The target was a DeoR family transcriptional regulator from Haloarcula.

Target sequence: MTKWTSRDKIWNTALKKTDEIRPEAFAHAIGVSERTARDCLETMHESGVLSKQGGKGREPAVYSSLVDHPEAAE

Starting nanobody, numbered sequentially along the chain: QVKLQESGGGLVQPGGSLRLSCASSVPIFIFDEMGWYRQAPGKQRELVAGISRDGGTTYADSVKGRFTISRDDAKNTVFLQMNSLTTEDTAVYYCNAGLRLKSGIQAYWGQGTQVTVSS

Structure prediction before any mutation:
Amino acid sequence: MTKWTSRDKIWNTALKKTDEIRPEAFAHAIGVSERTARDCLETMHESGVLSKQGGKGREPAVYSSLVDHPEAAE
Amino acid sequence: QVKLQESGGGLVQPGGSLRLSCASSVPIFIFDEMGWYRQAPGKQRELVAGISRDGGTTYADSVKGRFTISRDDAKNTVFLQMNSLTTEDTAVYYCNAGLRLKSGIQAYWGQGTQVTVSS
């Protein structure tokens, strides 16, 4: 039995998302801690699979998936 | 940054075996395909073996029956088992992963590991 970590859940879900990823709402939606989601989403941005806006000073970070999912419809 | 790191290369006698590993800094289930390429001096880089997200495999004709590609998603690692090696298998072996981005297909490459088959 393969057990998904919180990291696996975040990677899988964030890459499939078709709209903006707001870390707090995203974390609550998939049942992971906000801190884990923020750290993981930033790692994903640094890896080149998410774009990022904000995250400087008091401006909240917002991410979007750069992955193409032609079979996933909103 | 996505990083792929090969290991397991080295010097081996003809008829010998080696197992290459490619460790990924990110979960490998995100990639559409992963695989192994090789490049001998003075030759073009060629596909050796590929494995898709669903586990489907492909092999170059020159390695069929001797090499086996596999993956372990829990370890974020892809393997290449190389048996019955000949001097024609001497090359730098590169791990490769592909991911379809909205901007196009993004390829990721390891830095390579040397395999030398010599008496």
């Amino acid at each position: 039995m393969t057990k998904w970590t919180s990291r696996d859940k975040i990677w899988n879900t964030a890459l499939k998302k078709t709209d903006e990823i707001r870390p707090e709402a995203f974390a609550h939606a998939i049942g992971v801690s906000e801190r884990t989601a923020r750290d993981c989403l930033e790692t994903m941005h640094e890896s080149g699979v998410l774009s990022k806006q904000g995250g400087k000073g008091r401006e909240p970070a917002v991410y979007s998936s750069l992955v193409d999912h032609p079979e996933a419809a909103e | 940054q996505v990083k792929l790191q090969e290991s397991g290369g080295g010097l081996v006698q003809p008829g010998g075996s080696l197992r290459l590993s490619c460790a990924s800094s990110v979960p490998i289930f995100i990639f559409d395909e992963m695989g192994w390429y090789r490049q001998a001096p003075g030759k073009q880089r060629e596909l050796v073996a590929g494995i898709s997200r669903d586990g489907g495999t492909t092999y170059a004709d020159s390695v069929k029956g001797r090499f086996t590609i596999s993956r372990d998603d829990a370890k974020n690692t892809v393997f290449l088992q190389m048996n019955s090696l000949t001097t024609e298998d001497t090359a730098v072996y590169y791990c490769n992963a592909g991911l379809r981005l909205k901007s196009g297909i993004q390829a990721y490459w390891g830095q390579g590991t040397q395999v030398t088959v010599s008496s």

All structures and effects on binding described here came from computation, and none was measured in an experiment.

The first mutant changed Thr58 to Asn, and its predicted interaction kept about the strength of the parent, the best design so far. This CDR2 position made no stable contact with the target as either residue, which probably explained the tie. Thr58 was kept.

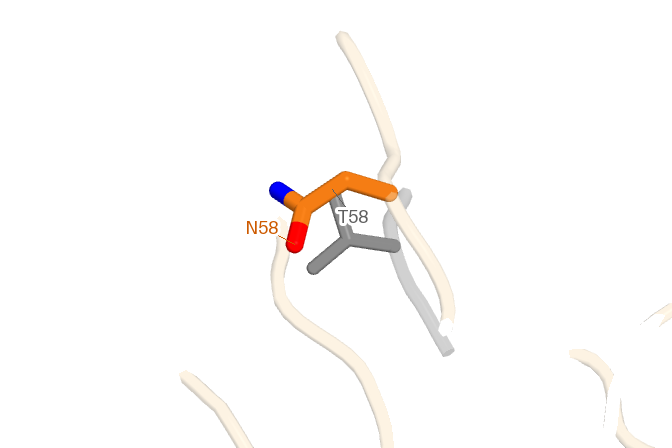
Thr58 to Asn, with the old side chain gray and the new one orange; target residues, otherwise blue, were too distant to draw. Each close-up shows one of several predicted models, with close polar atoms joined by dashes; only those that persist from model to model count as bonds in the text.

Against the parent, Val26 to Trp with Phe29 to Tyr likely lost on binding by a wide margin. In the parent's CDR1, Val26 lay against Trp11 of a target helix, and Phe29 against Asp8 and Asn12 of the same helix. The mutant could not be placed reliably on the target. A bulky indole or an added hydroxyl may have crowded this surface, but neither was tested alone.

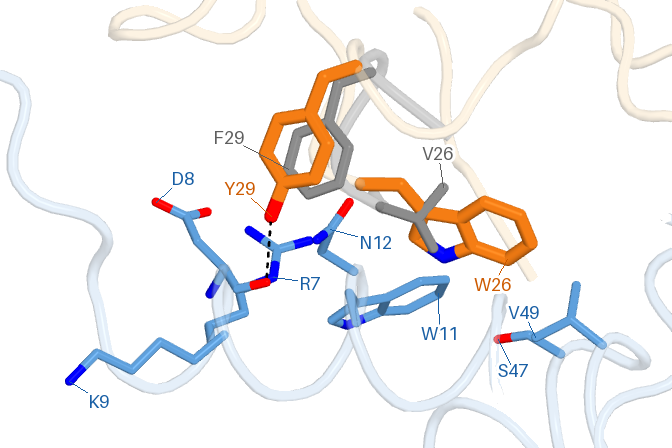
Val26 to Trp and Phe29 to Tyr, with target residues including Asp8, Trp11 and Asn12.

With Pro27 to Ile, the binder likely ranked above the parent. Pro27 in CDR1 had rested on target Trp11, whereas Ile27 reached target Trp4, Asp8 and Asn12, the latter two no longer touched by binder Phe29. Binder Val2 now covered target Trp11, and binder Leu99 met target Val49. Replacing the rigid ring with a branched hydrophobic side chain may have let the loop settle differently along the helix. This mutant became the parent.

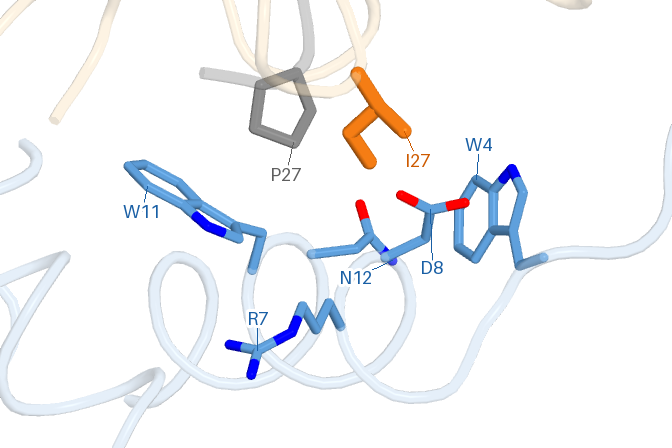
Pro27 to Ile, with target Trp4, Arg7, Asp8, Trp11 and Asn12.

After Ile30 to Phe and Arg100 to Thr, predicted binding was sharply reduced. In CDR1, Phe30 kept the isoleucine's contacts with target Trp11 and Leu15 and added Asn12. In CDR3, Thr100 kept the backbone hydrogen bond to target Asp68 but lost the arginine's packing and salt bridge with it. Either a poorly fitting ring or the missing charge pair could have been responsible.

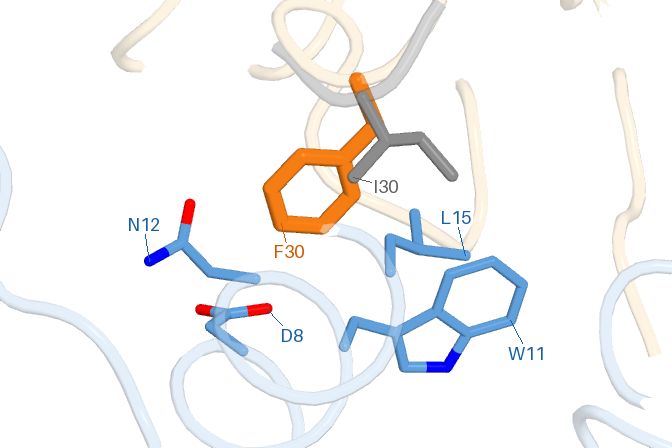
Ile30 to Phe, with target Asp8, Trp11, Asn12 and Leu15.

Modelled binding with Ile30 to Leu and Arg100 to Asn worsened. Leu30 likewise touched target Asn12 in addition to Trp11 and Leu15, while Asn100 retained only the backbone bond to target Asp68. An added contact at position 30 again did not ensure a gain, though the two changes could not be separated. The Ile27 parent stayed.

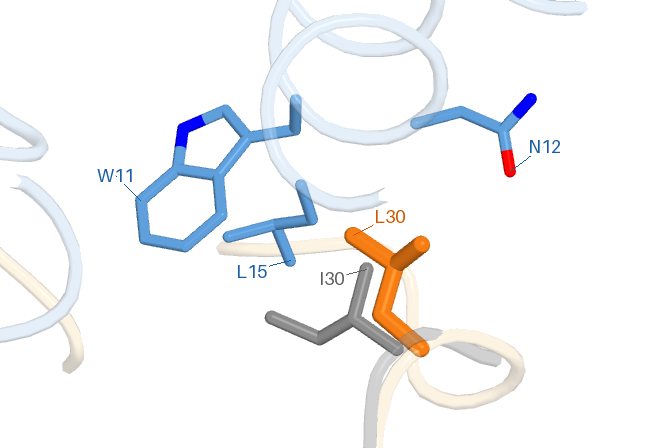
Ile30 to Leu, with target Trp11, Asn12 and Leu15.

The next mutant combined Ile27 to Pro, Gly56 to Thr, Leu101 to Phe and Ser103 to Thr, and its computed interaction gained strength over the parent. Leu101 in CDR3 had touched target Leu66 and Val67, and Phe101 extended that contact to the loop residues Gly48 and Val49. Thr56 in CDR2 and Thr103 in CDR3, like their predecessors, made no lasting contact.

The binder also shifted on the target. Position 27 left target Trp4, Asp8 and Asn12 for Arg7 and Trp11, binder Phe29 returned to target Asp8 and Asn12, and binder Gln1 formed a backbone hydrogen bond with target Glu46. Binder Val2 and Leu99 lost their respective contacts with target Trp11 and Val49. A phenyl ring spanning two nonpolar loop segments was a plausible source of the gain, but it was not isolated. All four changes were carried into the new parent.

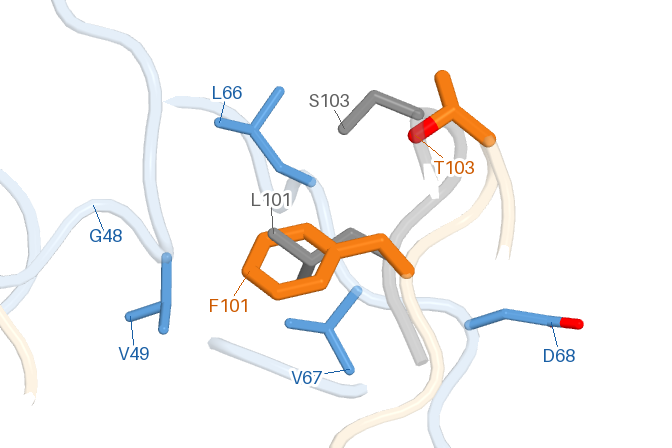
Leu101 to Phe and Ser103 to Thr, with target Gly48, Val49, Leu66, Val67 and Asp68.

Against this parent, Val26 to Trp, Pro27 to Val, Arg100 to His and Phe101 to Pro together likely lost heavily on binding. No dependable binding geometry emerged. The changes affected both the CDR1 contacts with target Arg7 and Trp11 and the CDR3 contacts with the target loops. Proline removed the aromatic ring and may also have strained the neighbouring backbone bond to target Asp68.

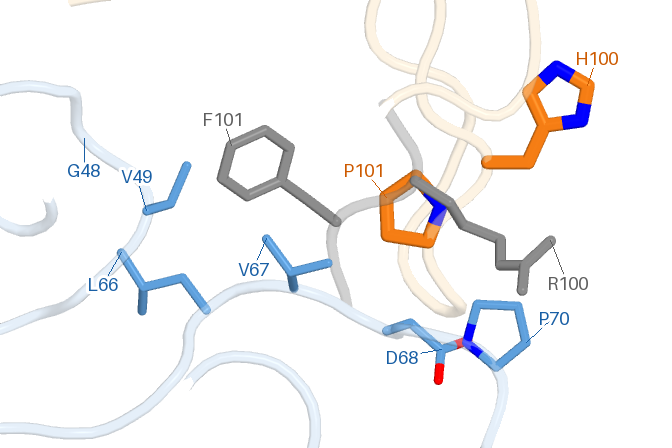
Phe101 to Pro and Arg100 to His, overlaid on the parent's pose, with target residues including Val49, Leu66, Val67 and Asp68.

With Pro27 to Val and Ile30 to Met, the binder likely ranked far below the parent. Val27 still touched target Trp11 but no longer Arg7, and Met30 met target Trp11 and Leu15 as isoleucine had. Such similar contacts did not explain so large a drop. Both replacements were more flexible, which may have left CDR1 less well shaped for the helix.

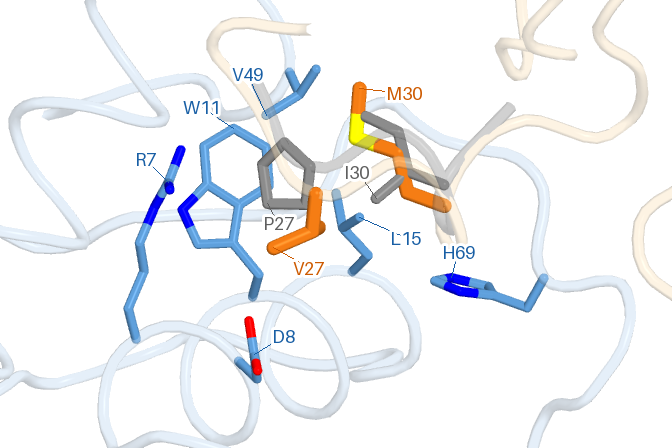
Pro27 to Val and Ile30 to Met, with target residues including Arg7, Trp11 and Leu15.

After Ile30 to Leu, Arg53 to Asn, Arg100 to Lys and Phe101 to Glu, expected binding was greatly reduced. In the parent, Ile30 sat on the target helix, Arg53 in CDR2 grazed target His69 and Pro70, and Arg100 bonded to the backbone of target Asp68. The mutant's placement was too uncertain to compare contacts. A carboxylate facing target Val49, Leu66 and Val67 would have been costly to bury, making Glu101 one reasonable suspect.

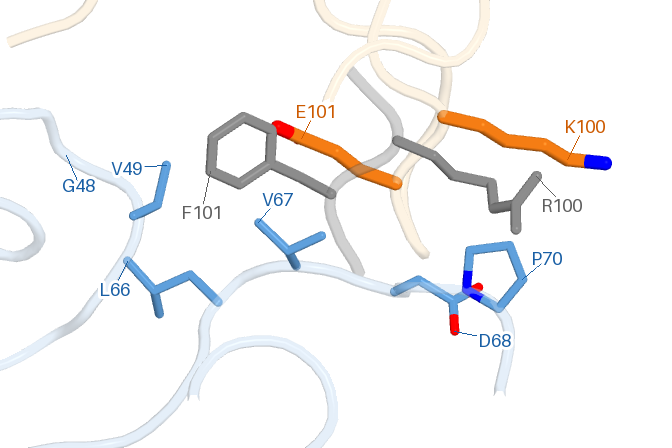
Phe101 to Glu and Arg100 to Lys, overlaid on the parent's pose, with target residues including Val49, Leu66, Val67 and Asp68.

Predicted binding with Val26 to Ser, Pro27 to Phe, Phe29 to Asp and Phe101 to Leu worsened. Ser26 hydrogen-bonded to target Trp11 in place of the valine's packing. Phe27 left target Arg7 and Trp11 for Trp4, Asn12 and Lys16, with a backbone hydrogen bond to Asn12. Asp29 traded packing against target Asp8, Trp11 and Asn12 for a salt bridge to Lys16, and Leu101 fell short of target Gly48.

As the binder moved, its Val2 met target Trp11, its Ser25 backbone bonded to target Asn12, and its Ile30 exchanged target Trp11 for Val67. Hydrogen bonds from binder Gln1 to target Glu46 and from binder Lys102 to target Ser65 disappeared. The new polar contacts apparently did not repay what was lost, and the parent was retained.

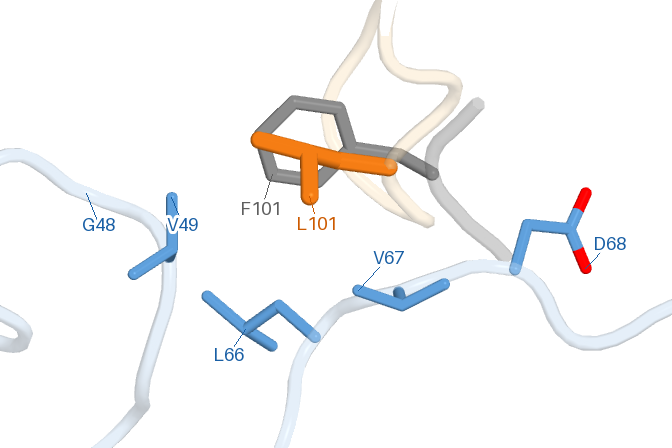
Phe101 to Leu, with target Gly48, Val49, Leu66, Val67 and Asp68.

The modelled interaction of the mutant carrying Phe29 to Lys, Ile30 to Phe, Arg100 to Val and Lys102 to Val was far weaker than the parent's. It yielded no trustworthy arrangement on the target. Binder Phe29 and Ile30 had covered the target helix, while Lys102 had hydrogen-bonded to the backbone of target Ser65 and Leu66 and lain along Leu66, Val67 and Asp68. Valine lacked the lysine's reach and amino group, although the CDR1 changes could have mattered as much.

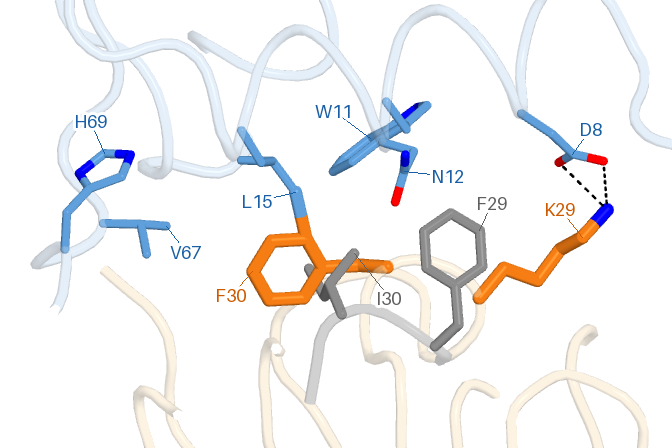
Phe29 to Lys and Ile30 to Phe, with target residues including Asp8, Trp11, Asn12 and Leu15.

Against the parent, Arg53 to Leu with Arg100 to Trp likely lost a great deal on binding. Arg53 had only brushed target His69 and Pro70, and Arg100 had held target Asp68 through the backbone. Those contacts did little to explain the loss, and the mutant's position was unresolved. The bulk of tryptophan or the removal of positive charge near target Asp68 may have contributed.

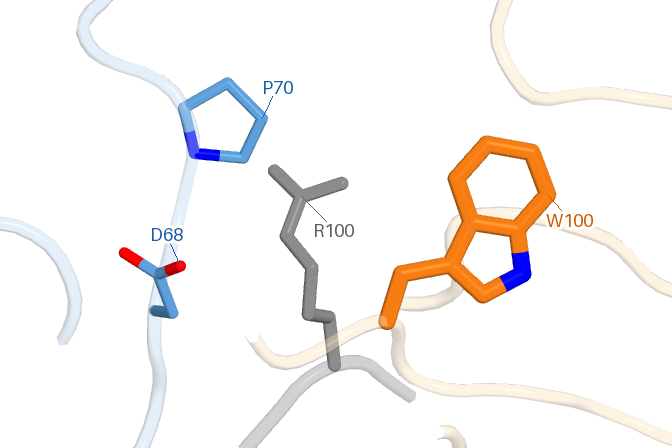
Arg100 to Trp, overlaid on the parent's pose, with target Asp68 and Pro70.

With Phe101 to Trp alone, the binder likely ranked far below the parent. Phenylalanine had fitted against target Gly48, Val49, Leu66 and Val67, whereas tryptophan gave no reliable complex. Since both were aromatic, the result suggested a site with little room for a larger ring or little tolerance for its polar NH.

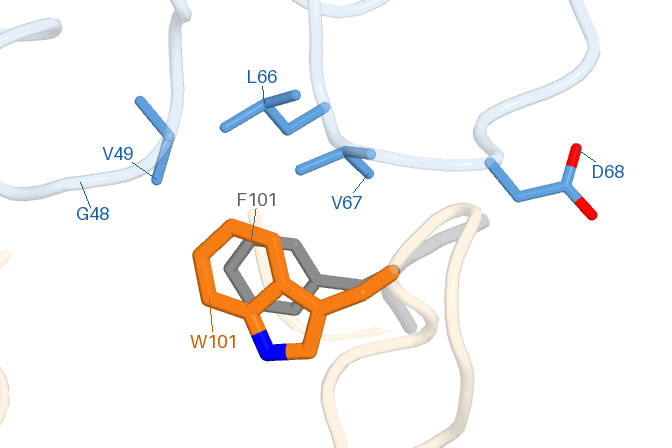
Phe101 to Trp, with target Gly48, Val49, Leu66, Val67 and Asp68.

After Thr58 to Asn, now made in the Phe101 parent, computed binding was essentially unchanged. Again neither residue engaged the target consistently, and threonine stayed.

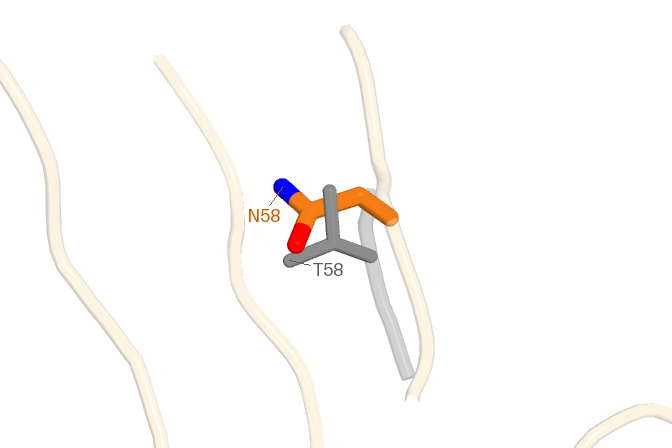
Thr58 to Asn, with no target residue near enough to draw.

Predicted binding with Asp32 to Asn and Ile105 to Tyr improved. Asp32 in CDR1 had made no stable contact, and Asn32 only skimmed target Pro70. Position 105 in CDR3 had no regular partner before or after. The contacts therefore did not account for the gain, which might have reflected the removal of a negative charge or an effect on loop shape. Both changes entered the parent.

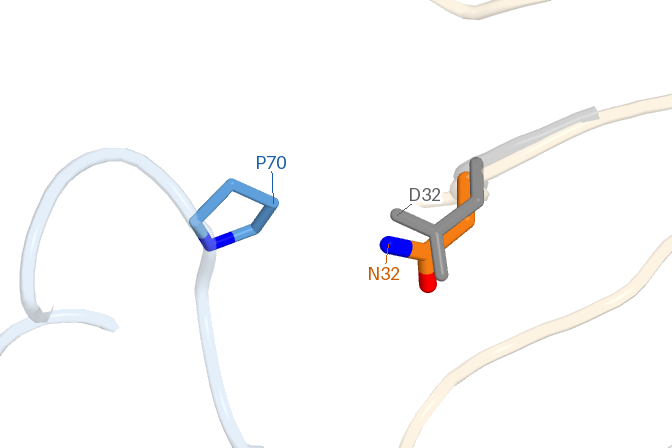
Asp32 to Asn, with target Pro70.

The modelled interaction of the Arg100 to Val mutant kept about the strength of this parent. Val100 lost the arginine's packing against target Asp68 but preserved the backbone hydrogen bond. In this setting the main chain seemed to matter more than the charge. That raised suspicion of the accompanying changes in earlier Arg100 mutants, although their parents and replacements were not all the same. Arg100 was kept.

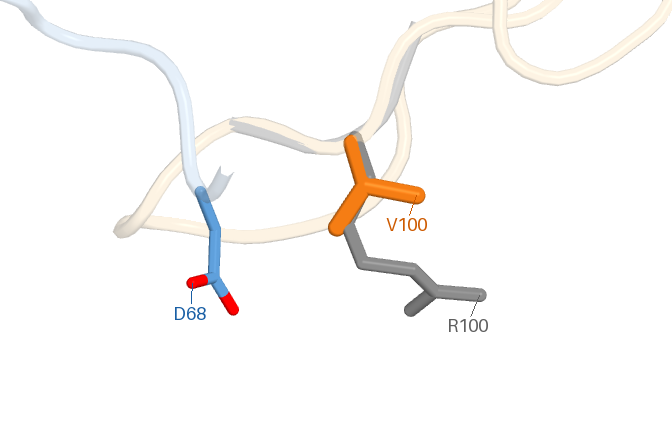
Arg100 to Val, with target Asp68.

Against the parent, Ser52 to Ala likely tied on binding. This CDR2 position made no persistent target contact with or without its hydroxyl, and the change was not adopted.

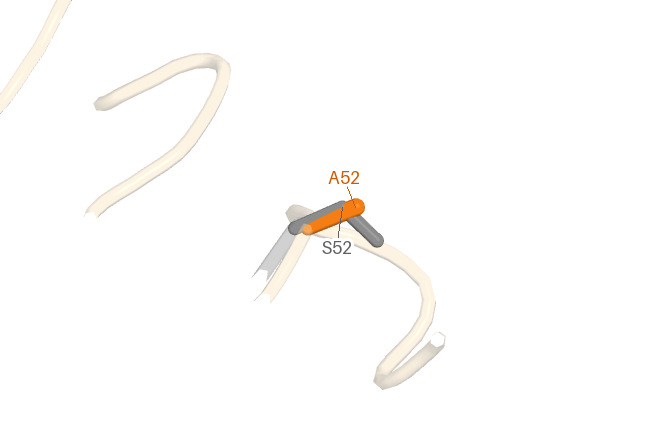
Ser52 to Ala, with no target residue near enough to draw.

With Phe29 to Val, Arg53 to Val, Leu99 to Arg and Phe101 to Tyr, the binder likely ranked far below the parent. Phe29 had lain against target Asp8 and Asn12, Arg53 against target Pro70, and both Leu99 and Phe101 against the nonpolar patch around target Val67. The mutant could not be positioned with confidence. The valines may have been too short, while arginine and tyrosine brought polar groups to a surface probably ill suited to them. The parent stayed.

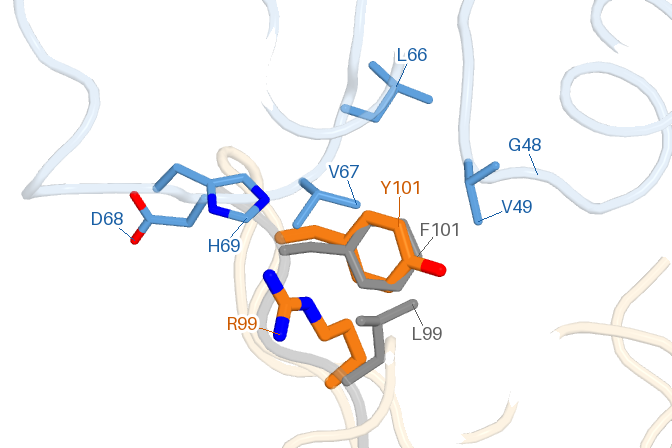
Phe101 to Tyr and Leu99 to Arg, with target residues including Gly48, Val49, Leu66 and Val67.

The best design overall carried Asp32 to Asn, Gly56 to Thr, Leu101 to Phe, Ser103 to Thr and Ile105 to Tyr. It was predicted to bind far better than the starting nanobody, with moderate confidence in the modelled interface.

Final sequence: QVKLQESGGGLVQPGGSLRLSCASSVPIFIFNEMGWYRQAPGKQRELVAGISRDGTTTYADSVKGRFTISRDDAKNTVFLQMNSLTTEDTAVYYCNAGLRFKTGYQAYWGQGTQVTVSS

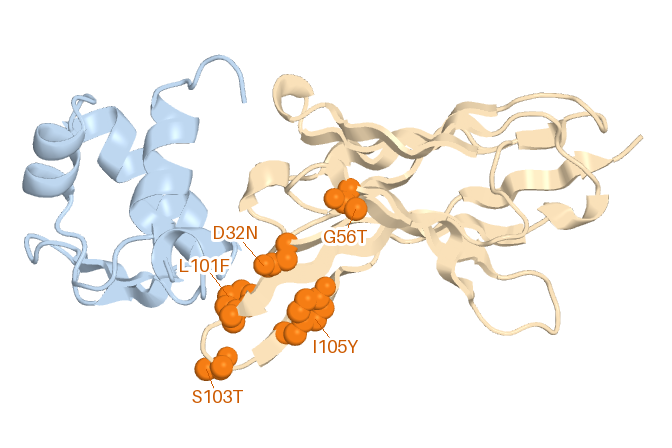
The whole final complex, with the target pale blue, the binder pale orange and side chains that differ from the start as orange spheres.

The predictions favored a binder that covered the target helix with hydrophobic CDR1 residues: Val26 and Pro27 on target Trp11, Phe29 on target Asp8 and Asn12, and Ile30 on target Trp11 and Leu15. Isoleucine also served at position 27, where it improved on proline in the starting design. In CDR3, they favored Leu99 on target Val67 and a plain phenyl ring at position 101 across target Gly48, Val49, Leu66 and Val67. Backbone hydrogen bonds joined binder Gln1, Arg100 and Lys102 to target Glu46, Asp68 and Leu66, respectively, and the long Lys102 side chain also reached the backbone of target Ser65. Binder Arg53 rested on target Pro70, and Asn32 with Tyr105 was favored as a pair.

Valine at binder position 100, alanine at 52 and asparagine at 58 made little predicted difference. The clearest thing to avoid was tryptophan at 101. Mutants that put proline or a polar group there, or replaced Val26, Phe29, Ile30, Arg53, Leu99 or Lys102, were also all disfavored, but each carried several changes, so those cautions remained less certain.